Client: A tryptophan stands out at this site on a STAS/SEC14 domain-containing protein from Mycobacteriaceae, and a 90-residue minibinder lays its fourth helix against it.

The target is: MIEKLNDFADNIAAFRCHGRMTKTDYETVLMPDIEDKRKRHKKLRAYTEIAPDFSFGPDAIWAGMKFGLRHFFSWERGALVTDLAWMHHAAKFYGRLGFLIPGGFRAFPTAEANKARDWIGEPQG

The starting binder is: DEEKRRKLTLDLVRAIFAVFIDSLKKGLSPKEILRRIIDFLADYGKEHPDAAPVVEVFYDAFAPLEEEIKEDDEDGEDLLYAIFFLLALA

The two are predicted to dock like this:
Amino acid sequence: MIEKLNDFADNIAAFRCHGRMTKTDYETVLMPDIEDKRKRHKKLRAYTEIAPDFSFGPDAIWAGMKFGLRHFFSWERGALVTDLAWMHHAAKFYGRLGFLIPGGFRAFPTAEANKARDWIGEPQG
Amino acid sequence: DEEKRRKLTLDLVRAIFAVFIDSLKKGLSPKEILRRIIDFLADYGKEHPDAAPVVEVFYDAFAPLEEEIKEDDEDGEDLLYAIFFLLALA
Repeated sequence: MIEKLNDFADNIAAFRCHGRMTKTDYETVLMPDIEDKRKRHKKLRAYTEIAPDFSFGPDAIWAGMKFGLRHFFSWERGALVTDLAWMHHAAKFYGRLGFLIPGGFRAFPTAEANKARDWIGEPQG
Repeated sequence: DEEKRRKLTLDLVRAIFAVFIDSLKKGLSPKEILRRIIDFLADYGKEHPDAAPVVEVFYDAFAPLEEEIKEDDEDGEDLLYAIFFLLALA
């Protein structure tokens, strides 16, 4: 399940994720928000809060791969807020691909959500 | 040239996704999938010399995951799913 978060700058795609992510979540929540924001911004930032019960559905993985390839170079900064260890490892992998997200990609413990919100909103220049 | 680098990157990413999908269809474990991706990157760099710099970046990103994934680790599948989903969002 994916919910859009409000009270972020227009160039920040912000979501809360819990339970199983489905193809419907991807197509009705993620895709429309990102595509709409891309009409107004050359680069986007992502902010995502991930609950402990979150998992990827198999159908969502396939849908995400097709969508992401259309927007592969559209991101300048990303923040994950989660206590899931495997998500922190994924963030480390993504940080090693720094040329893709020049402003960085970081995971934050849930207790540090305010630090993540501050960091994702920082001016890049 | 930046446009050439972007094209080489997308070509490589599509190839890595193909390896990942094939490995899932074969029912390979997360560690087996990762080993296949690492070996594929080594071969790809030899077969595509103009892509070798981009291949090296991806190789260096994937290789540390081998020590982070245990043989029967349920989280290993979630990690690979997260990596490929997040990579697709980049």

Consultant: That is the target's W86, part of a surface rich in aromatic rings. All structures and binding effects here are computed, and none has been tested by experiment.

Client: The first mutant has R5→M in binder helix 1 and L65→W in helix 3. R5 touches target F99, and L65 target F93. What happens to binding?

Consultant: It likely drops sharply. M5 has no stable partner. W65 adds target H89, but binder D75 and L79 lose W86, so its bulk may displace helix 4. Either substitution could be responsible.

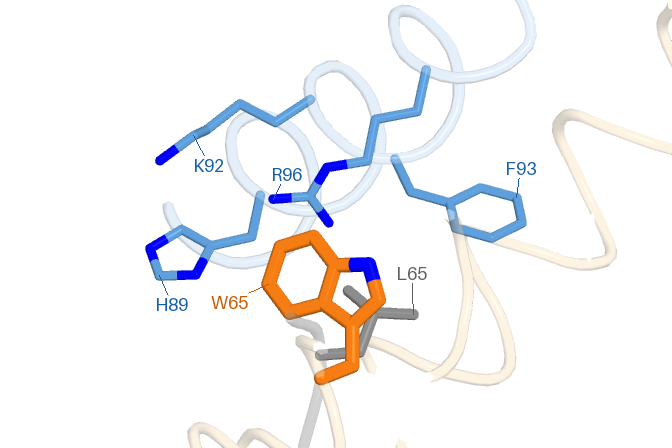
L65→W near target H89 and F93, with the old side chain gray, the new one orange and target residues blue. Here and below, any dashes link polar atoms that lie close in one sampled model; the text goes by what most predictions agree on, which may be fewer bonds.

Client: A61→I in helix 3 comes with L86→I in helix 4. A61 touches target F93 and L97, its backbone hydrogen-bonding to R96; L86 meets target F105. What is the net effect?

Consultant: A large predicted loss. I86 adds target Y94, but I61 loses the hydrogen bond, and binder F58 and F62 lose contacts. Branched isoleucine may crowd helix 3, though neither substitution is isolated.

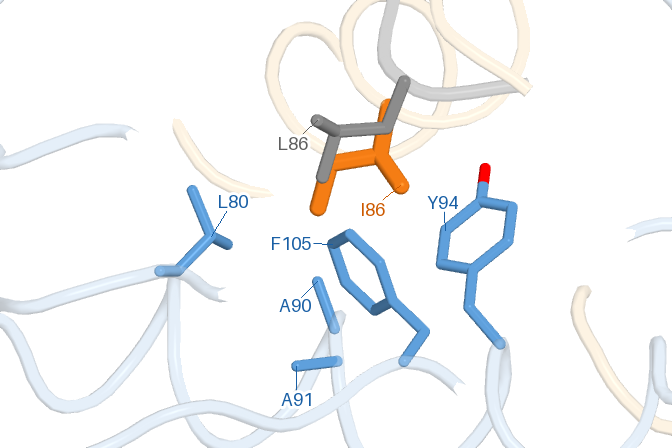
L86→I near target Y94 and F105.

Client: In helix 4, A88 rests on target G64, and L89's backbone bonds to target W75. Would A88→G with L89→Q make a stronger or weaker candidate?

Consultant: Neither; it is predicted to be equivalent. G88 hydrogen-bonds to target G68, and Q89 to Y26 and G64. These bonds may only repay the cost of shedding water.

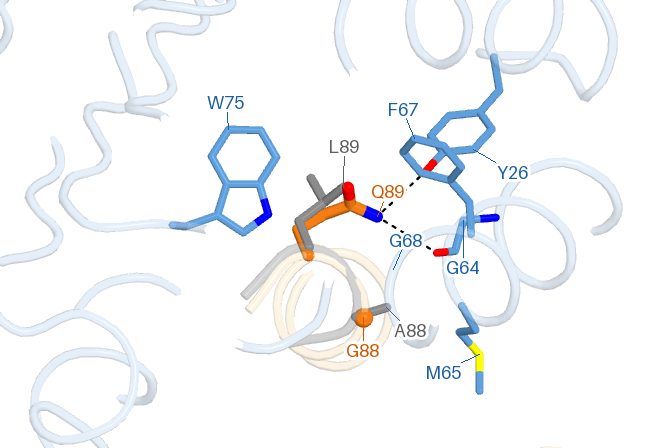
A88→G and L89→Q near target Y26, G64 and G68.

Client: F58 in helix 3 touches target L97 and F99, while L86 meets F105. Is the F58→L, L86→K mutant tighter or looser than the best design so far?

Consultant: Modelled affinity is about the same. L58 only grazes L97, and K86 lies against target Y94, where lysine's hydrocarbon stem may stand in for leucine.

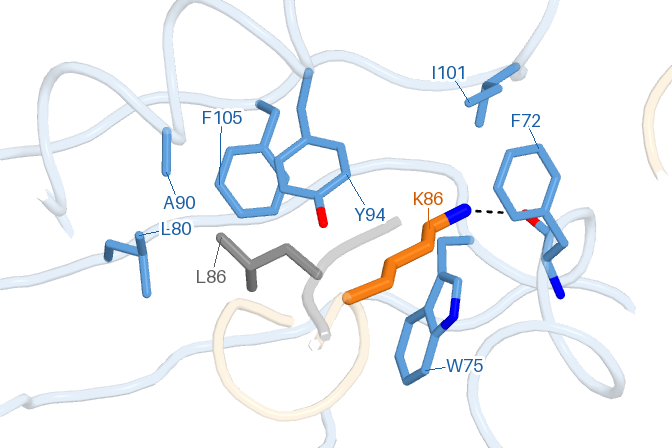
L86→K near target Y94 and F105.

Client: What happens with F58→R and F62→A? These helix 3 rings cover target L97, F99 and F93.

Consultant: Binding likely falls steeply. No reliable bound arrangement emerges, so new contacts are unknown. Trading both rings for a charge and a methyl may undermine the interface or the binder's fold.

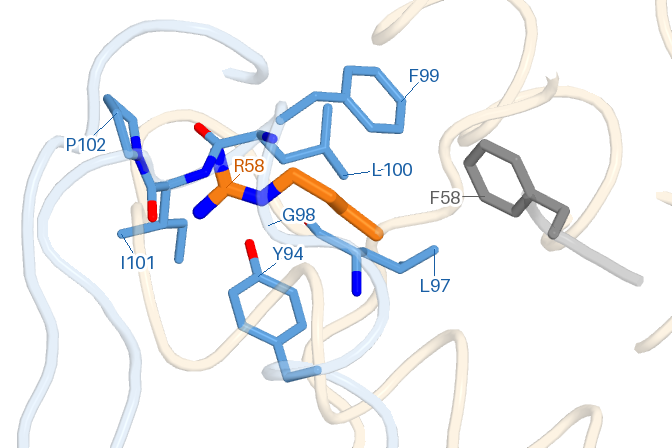
F58→R, overlaid on the earlier design's pose, near target L97 and F99.

Client: In helix 4, A82 sits against target F56 and W86, and A88 against G64. What is the net effect of A82→E with A88→M?

Consultant: A large computed loss, again without a trustworthy placement. Both alanines may occupy spaces too tight for long side chains, and burying glutamate would be costly.

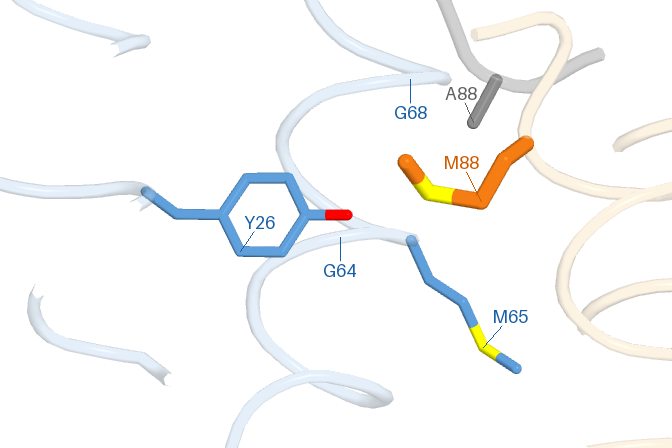
A88→M near target Y26, G64 and M65.

Client: F84, also in helix 4, has no consistent target contact. Is F84→D a stronger or weaker candidate?

Consultant: Weaker, the prediction suggests. D84 touches target M65, a poor partner for a charge. The ring may also have supported the binder's own packing.

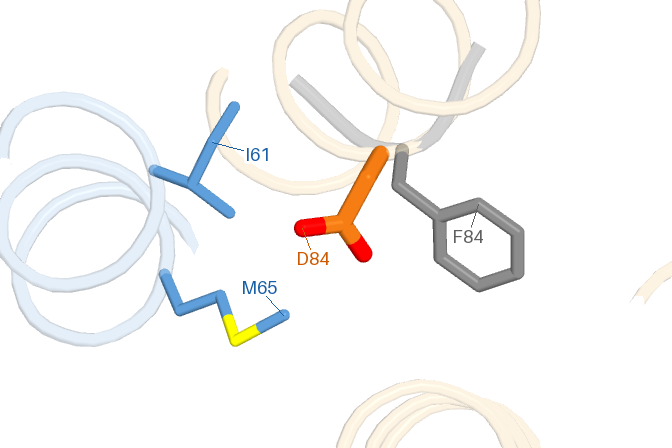
F84→D near target I61 and M65.

Client: E68 in helix 3 hydrogen-bonds to target H89, and L87 in helix 4 touches target F72 and Y94. Is E68→D with L87→R tighter or looser?

Consultant: Tighter, by prediction, and it becomes the best design so far. D68 touches H89 without the bond. R87 keeps leucine's partners, adds target W75 and I101, and hydrogen-bonds to F72's backbone and, through its own backbone, to W75. Arginine may suit this spot by pairing a greasy stem with a polar tip, though this mutant alone cannot assign credit.

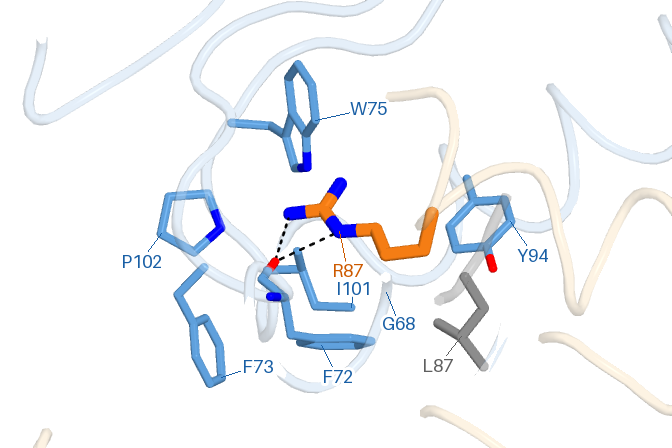
L87→R near target F72, W75, Y94 and I101.

Client: With both carried forward, what happens when A82→G removes the methyl facing target F56 and W86?

Consultant: Binding likely goes down. G82 scarcely reaches either ring. The methyl probably fills a small hollow, and glycine also tends to destabilize helices.

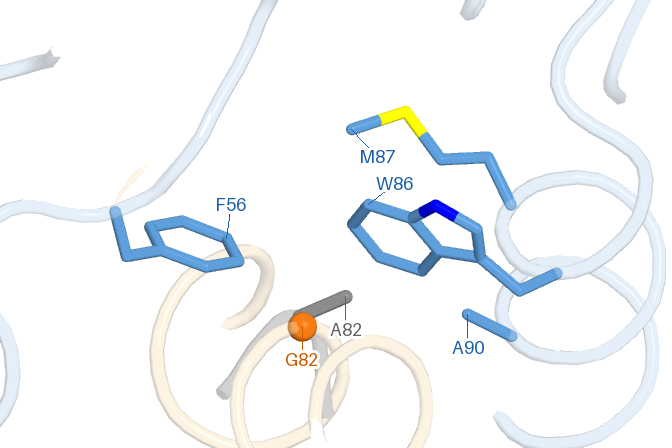
A82→G near target F56 and W86.

Client: L79 in helix 4 contacts target W86, H89 and A90. What is the net result of L79→R?

Consultant: A large expected loss. R79 keeps W86 and H89 but leaves A90. This patch seems to need a compact, nonpolar side chain.

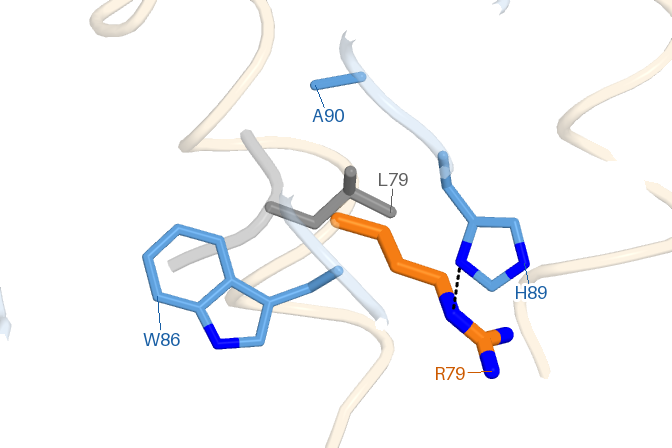
L79→R near target W86, H89 and A90.

Client: T9 in helix 1 touches target F73. Would T9→W be stronger or weaker?

Consultant: Much weaker, as modelled. W9 adds target F72 and F99, but binder R5, V54 and V57 all lose target L100. The large ring may wedge the surfaces apart.

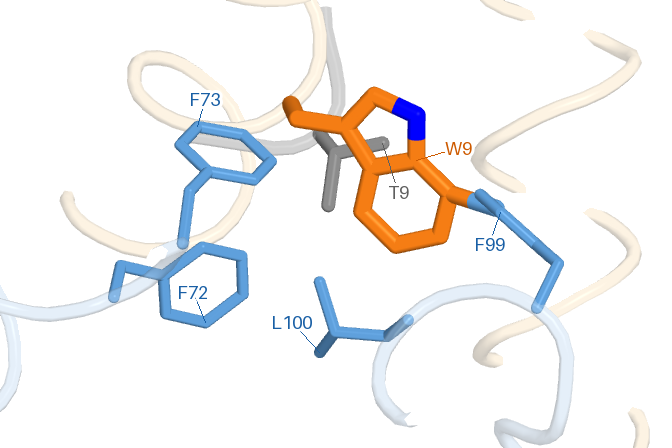
T9→W near target F72, F73, F99 and L100.

Client: D78 in helix 4 leans on target W86. Is D78→Q tighter or looser?

Consultant: It is predicted to be tighter, and is now the best design so far. Q78 keeps W86, reaches target S55 and F56, and hydrogen-bonds to F56's backbone. The longer, neutral amide can donate a hydrogen bond where aspartate cannot, which probably helps.

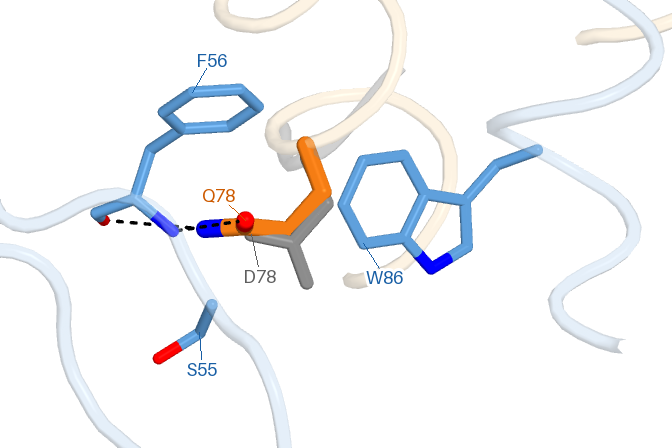
D78→Q near target S55, F56 and W86.

Client: Keeping Q78, what happens with A82→I and I83→V? A82 faces target F56 and W86; its neighbour I83 touches target A90 and F93, with a backbone bond to Y94.

Consultant: Binding likely falls a long way. V83 keeps those partners and I82 adds target M87, A90 and Y94, yet binder R87 loses target I101. The extra contacts may reflect crowding.

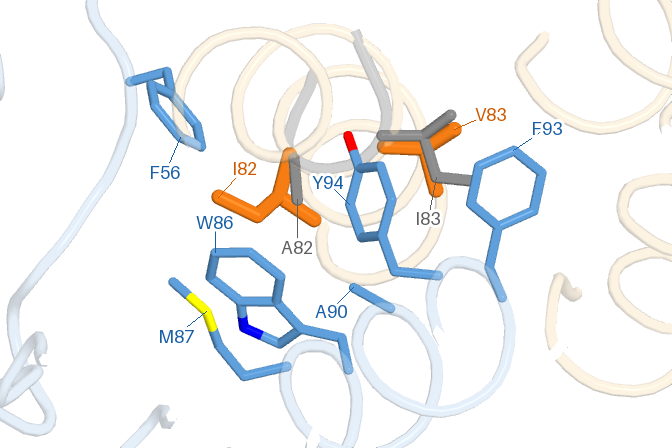
A82→I and I83→V near target F56, W86, A90 and F93.

Client: V57 in helix 3 touches target F99, and Y81 in helix 4 touches target F56 and I61. What is the net effect of V57→R with Y81→F?

Consultant: Essentially none is predicted. R57 adds target L100, and F81 keeps both partners, suggesting that the hydroxyl is dispensable.

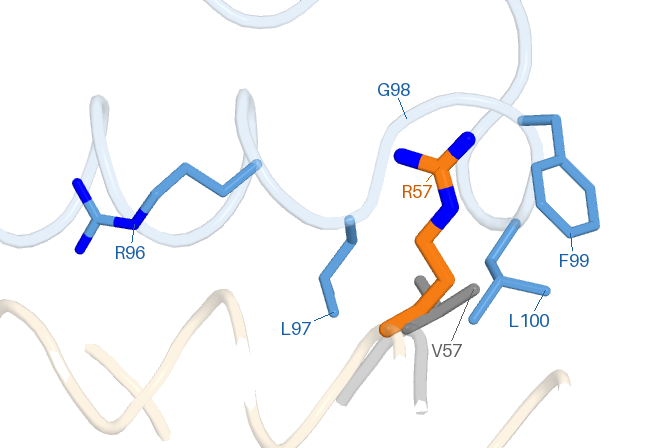
V57→R near target F99 and L100.

Client: D68 rests against target H89. Is restoring glutamate with D68→E stronger or weaker?

Consultant: Neither; the two look equivalent in the predictions. E68 still touches H89. This points to L87→R as the source of the earlier paired gain.

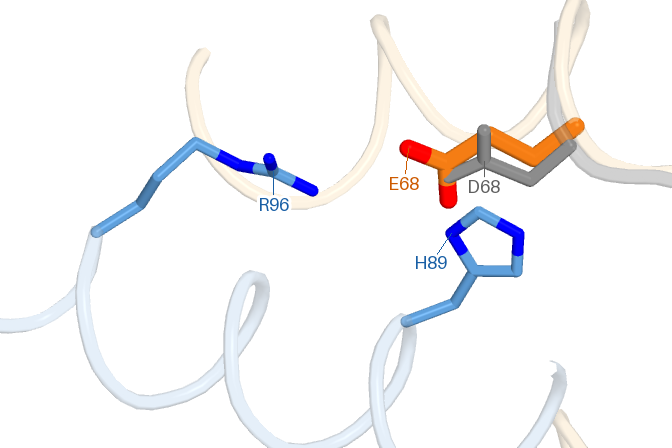
D68→E near target H89 and R96.

Client: Is I83→V alone, shortening the side chain on target A90 and F93, tighter or looser?

Consultant: Expected affinity roughly matches the best design so far. V83 loses A90 but keeps F93 and the backbone bond to target Y94. That implicates A82→I in their joint loss.

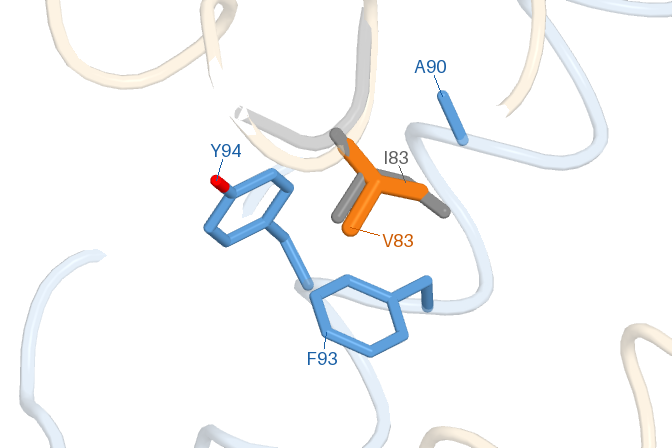
I83→V near target A90, F93 and Y94.

Client: I21 in helix 1 touches target M65. What happens with I21→V?

Consultant: Binding likely stays put. V21 meets target W62 instead, apparently an even exchange of hydrophobic contacts.

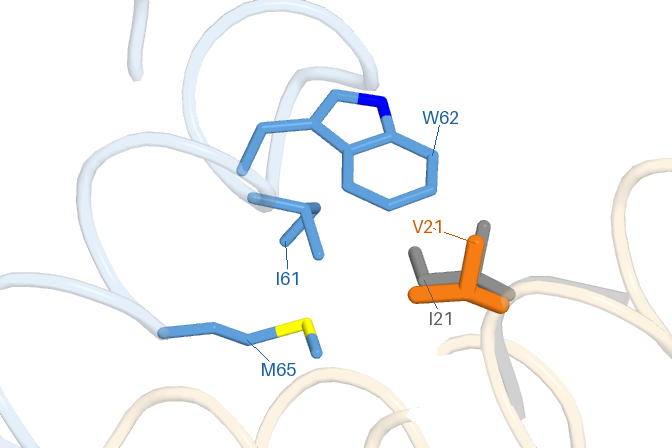
I21→V near target W62 and M65.

Client: I37 in helix 2 has no regular target partner, while F62 lies against target F93. What is the net effect of I37→M with F62→Y?

Consultant: A predicted gain, making this the best design so far. Y62 keeps F93, and M37 still lacks a partner. Binder V13 gains target M65 as I21 loses it, and binder F17 gains target I61 and W62. The helices may settle differently, but the substituted residues' contacts don't explain the gain, and neither can take sole credit.

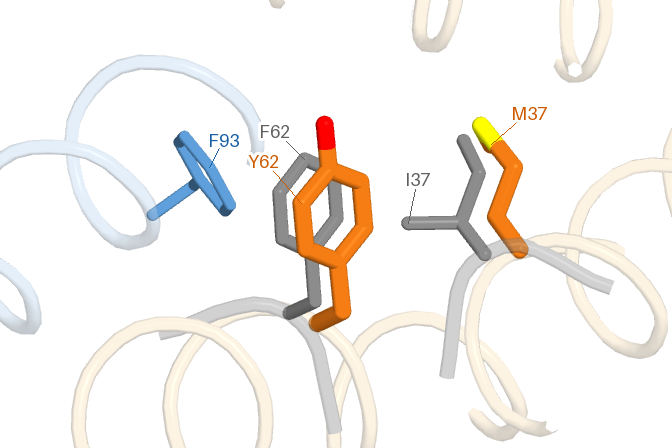
F62→Y and I37→M, shown with target F93.

Client: On that design, L10 in helix 1 touches target F72 and F73. Is L10→R tighter or looser?

Consultant: Looser, in the model. R10 keeps only F73, and binder R5, V54 and V57 lose target L100. Leucine probably fits the paired rings better than a charged side chain does.

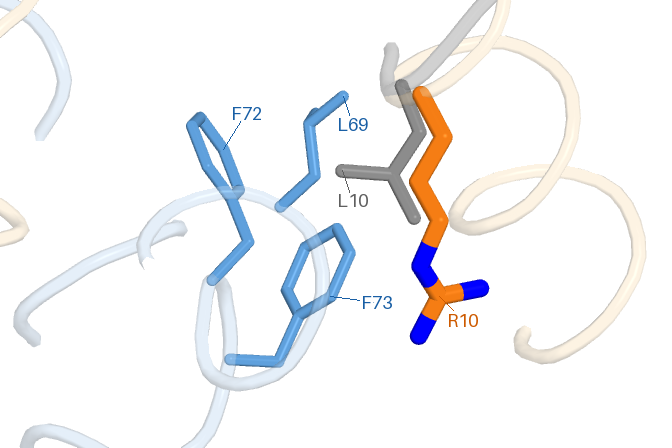
L10→R near target F72 and F73.

Client: Which design is best overall?

Consultant: The one carrying I37→M, F62→Y, E68→D, D78→Q and L87→R. It is predicted to bind far better than the start, with a confidently modelled interface.

Its sequence is: DEEKRRKLTLDLVRAIFAVFIDSLKKGLSPKEILRRMIDFLADYGKEHPDAAPVVEVFYDAYAPLEEDIKEDDEDGEQLLYAIFFLRALA

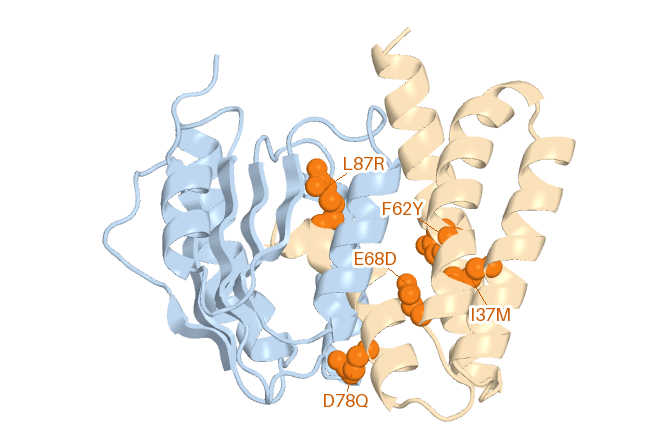
The final complex, with the target pale blue, the binder pale orange and side chains that differ from the start as orange spheres.

Client: What does this target want from a binder?

Consultant: The predictions favor a closely fitted, largely hydrophobic face centred on helix 4. That means leucine at binder position 79 against target W86 and A90, and alanine at 82, where both shrinking and enlarging fare worse. Binder rings at 81 and 85 cover target F56 and I61, and either isoleucine or valine serves at 83.

They also favor long polar side chains that pack against rings while bonding to target backbone: glutamine at 78 for F56, and arginine at 87 for F72. On the flanks, modest side chains like binder T9 and L10 suit target F72 and F73, while helix 3 covers target F93, L97 and L100 with small A61, a hydrophobic residue at 58 and a ring at 62. Tyrosine there is favored together with methionine at 37.

The predictions discourage arginine at binder positions 10 and 79, aspartate at 84, and bulk at 9 or 82, and possibly at 61, 65 or 88. Added contacts seem to help only when the rest of the interface stays seated.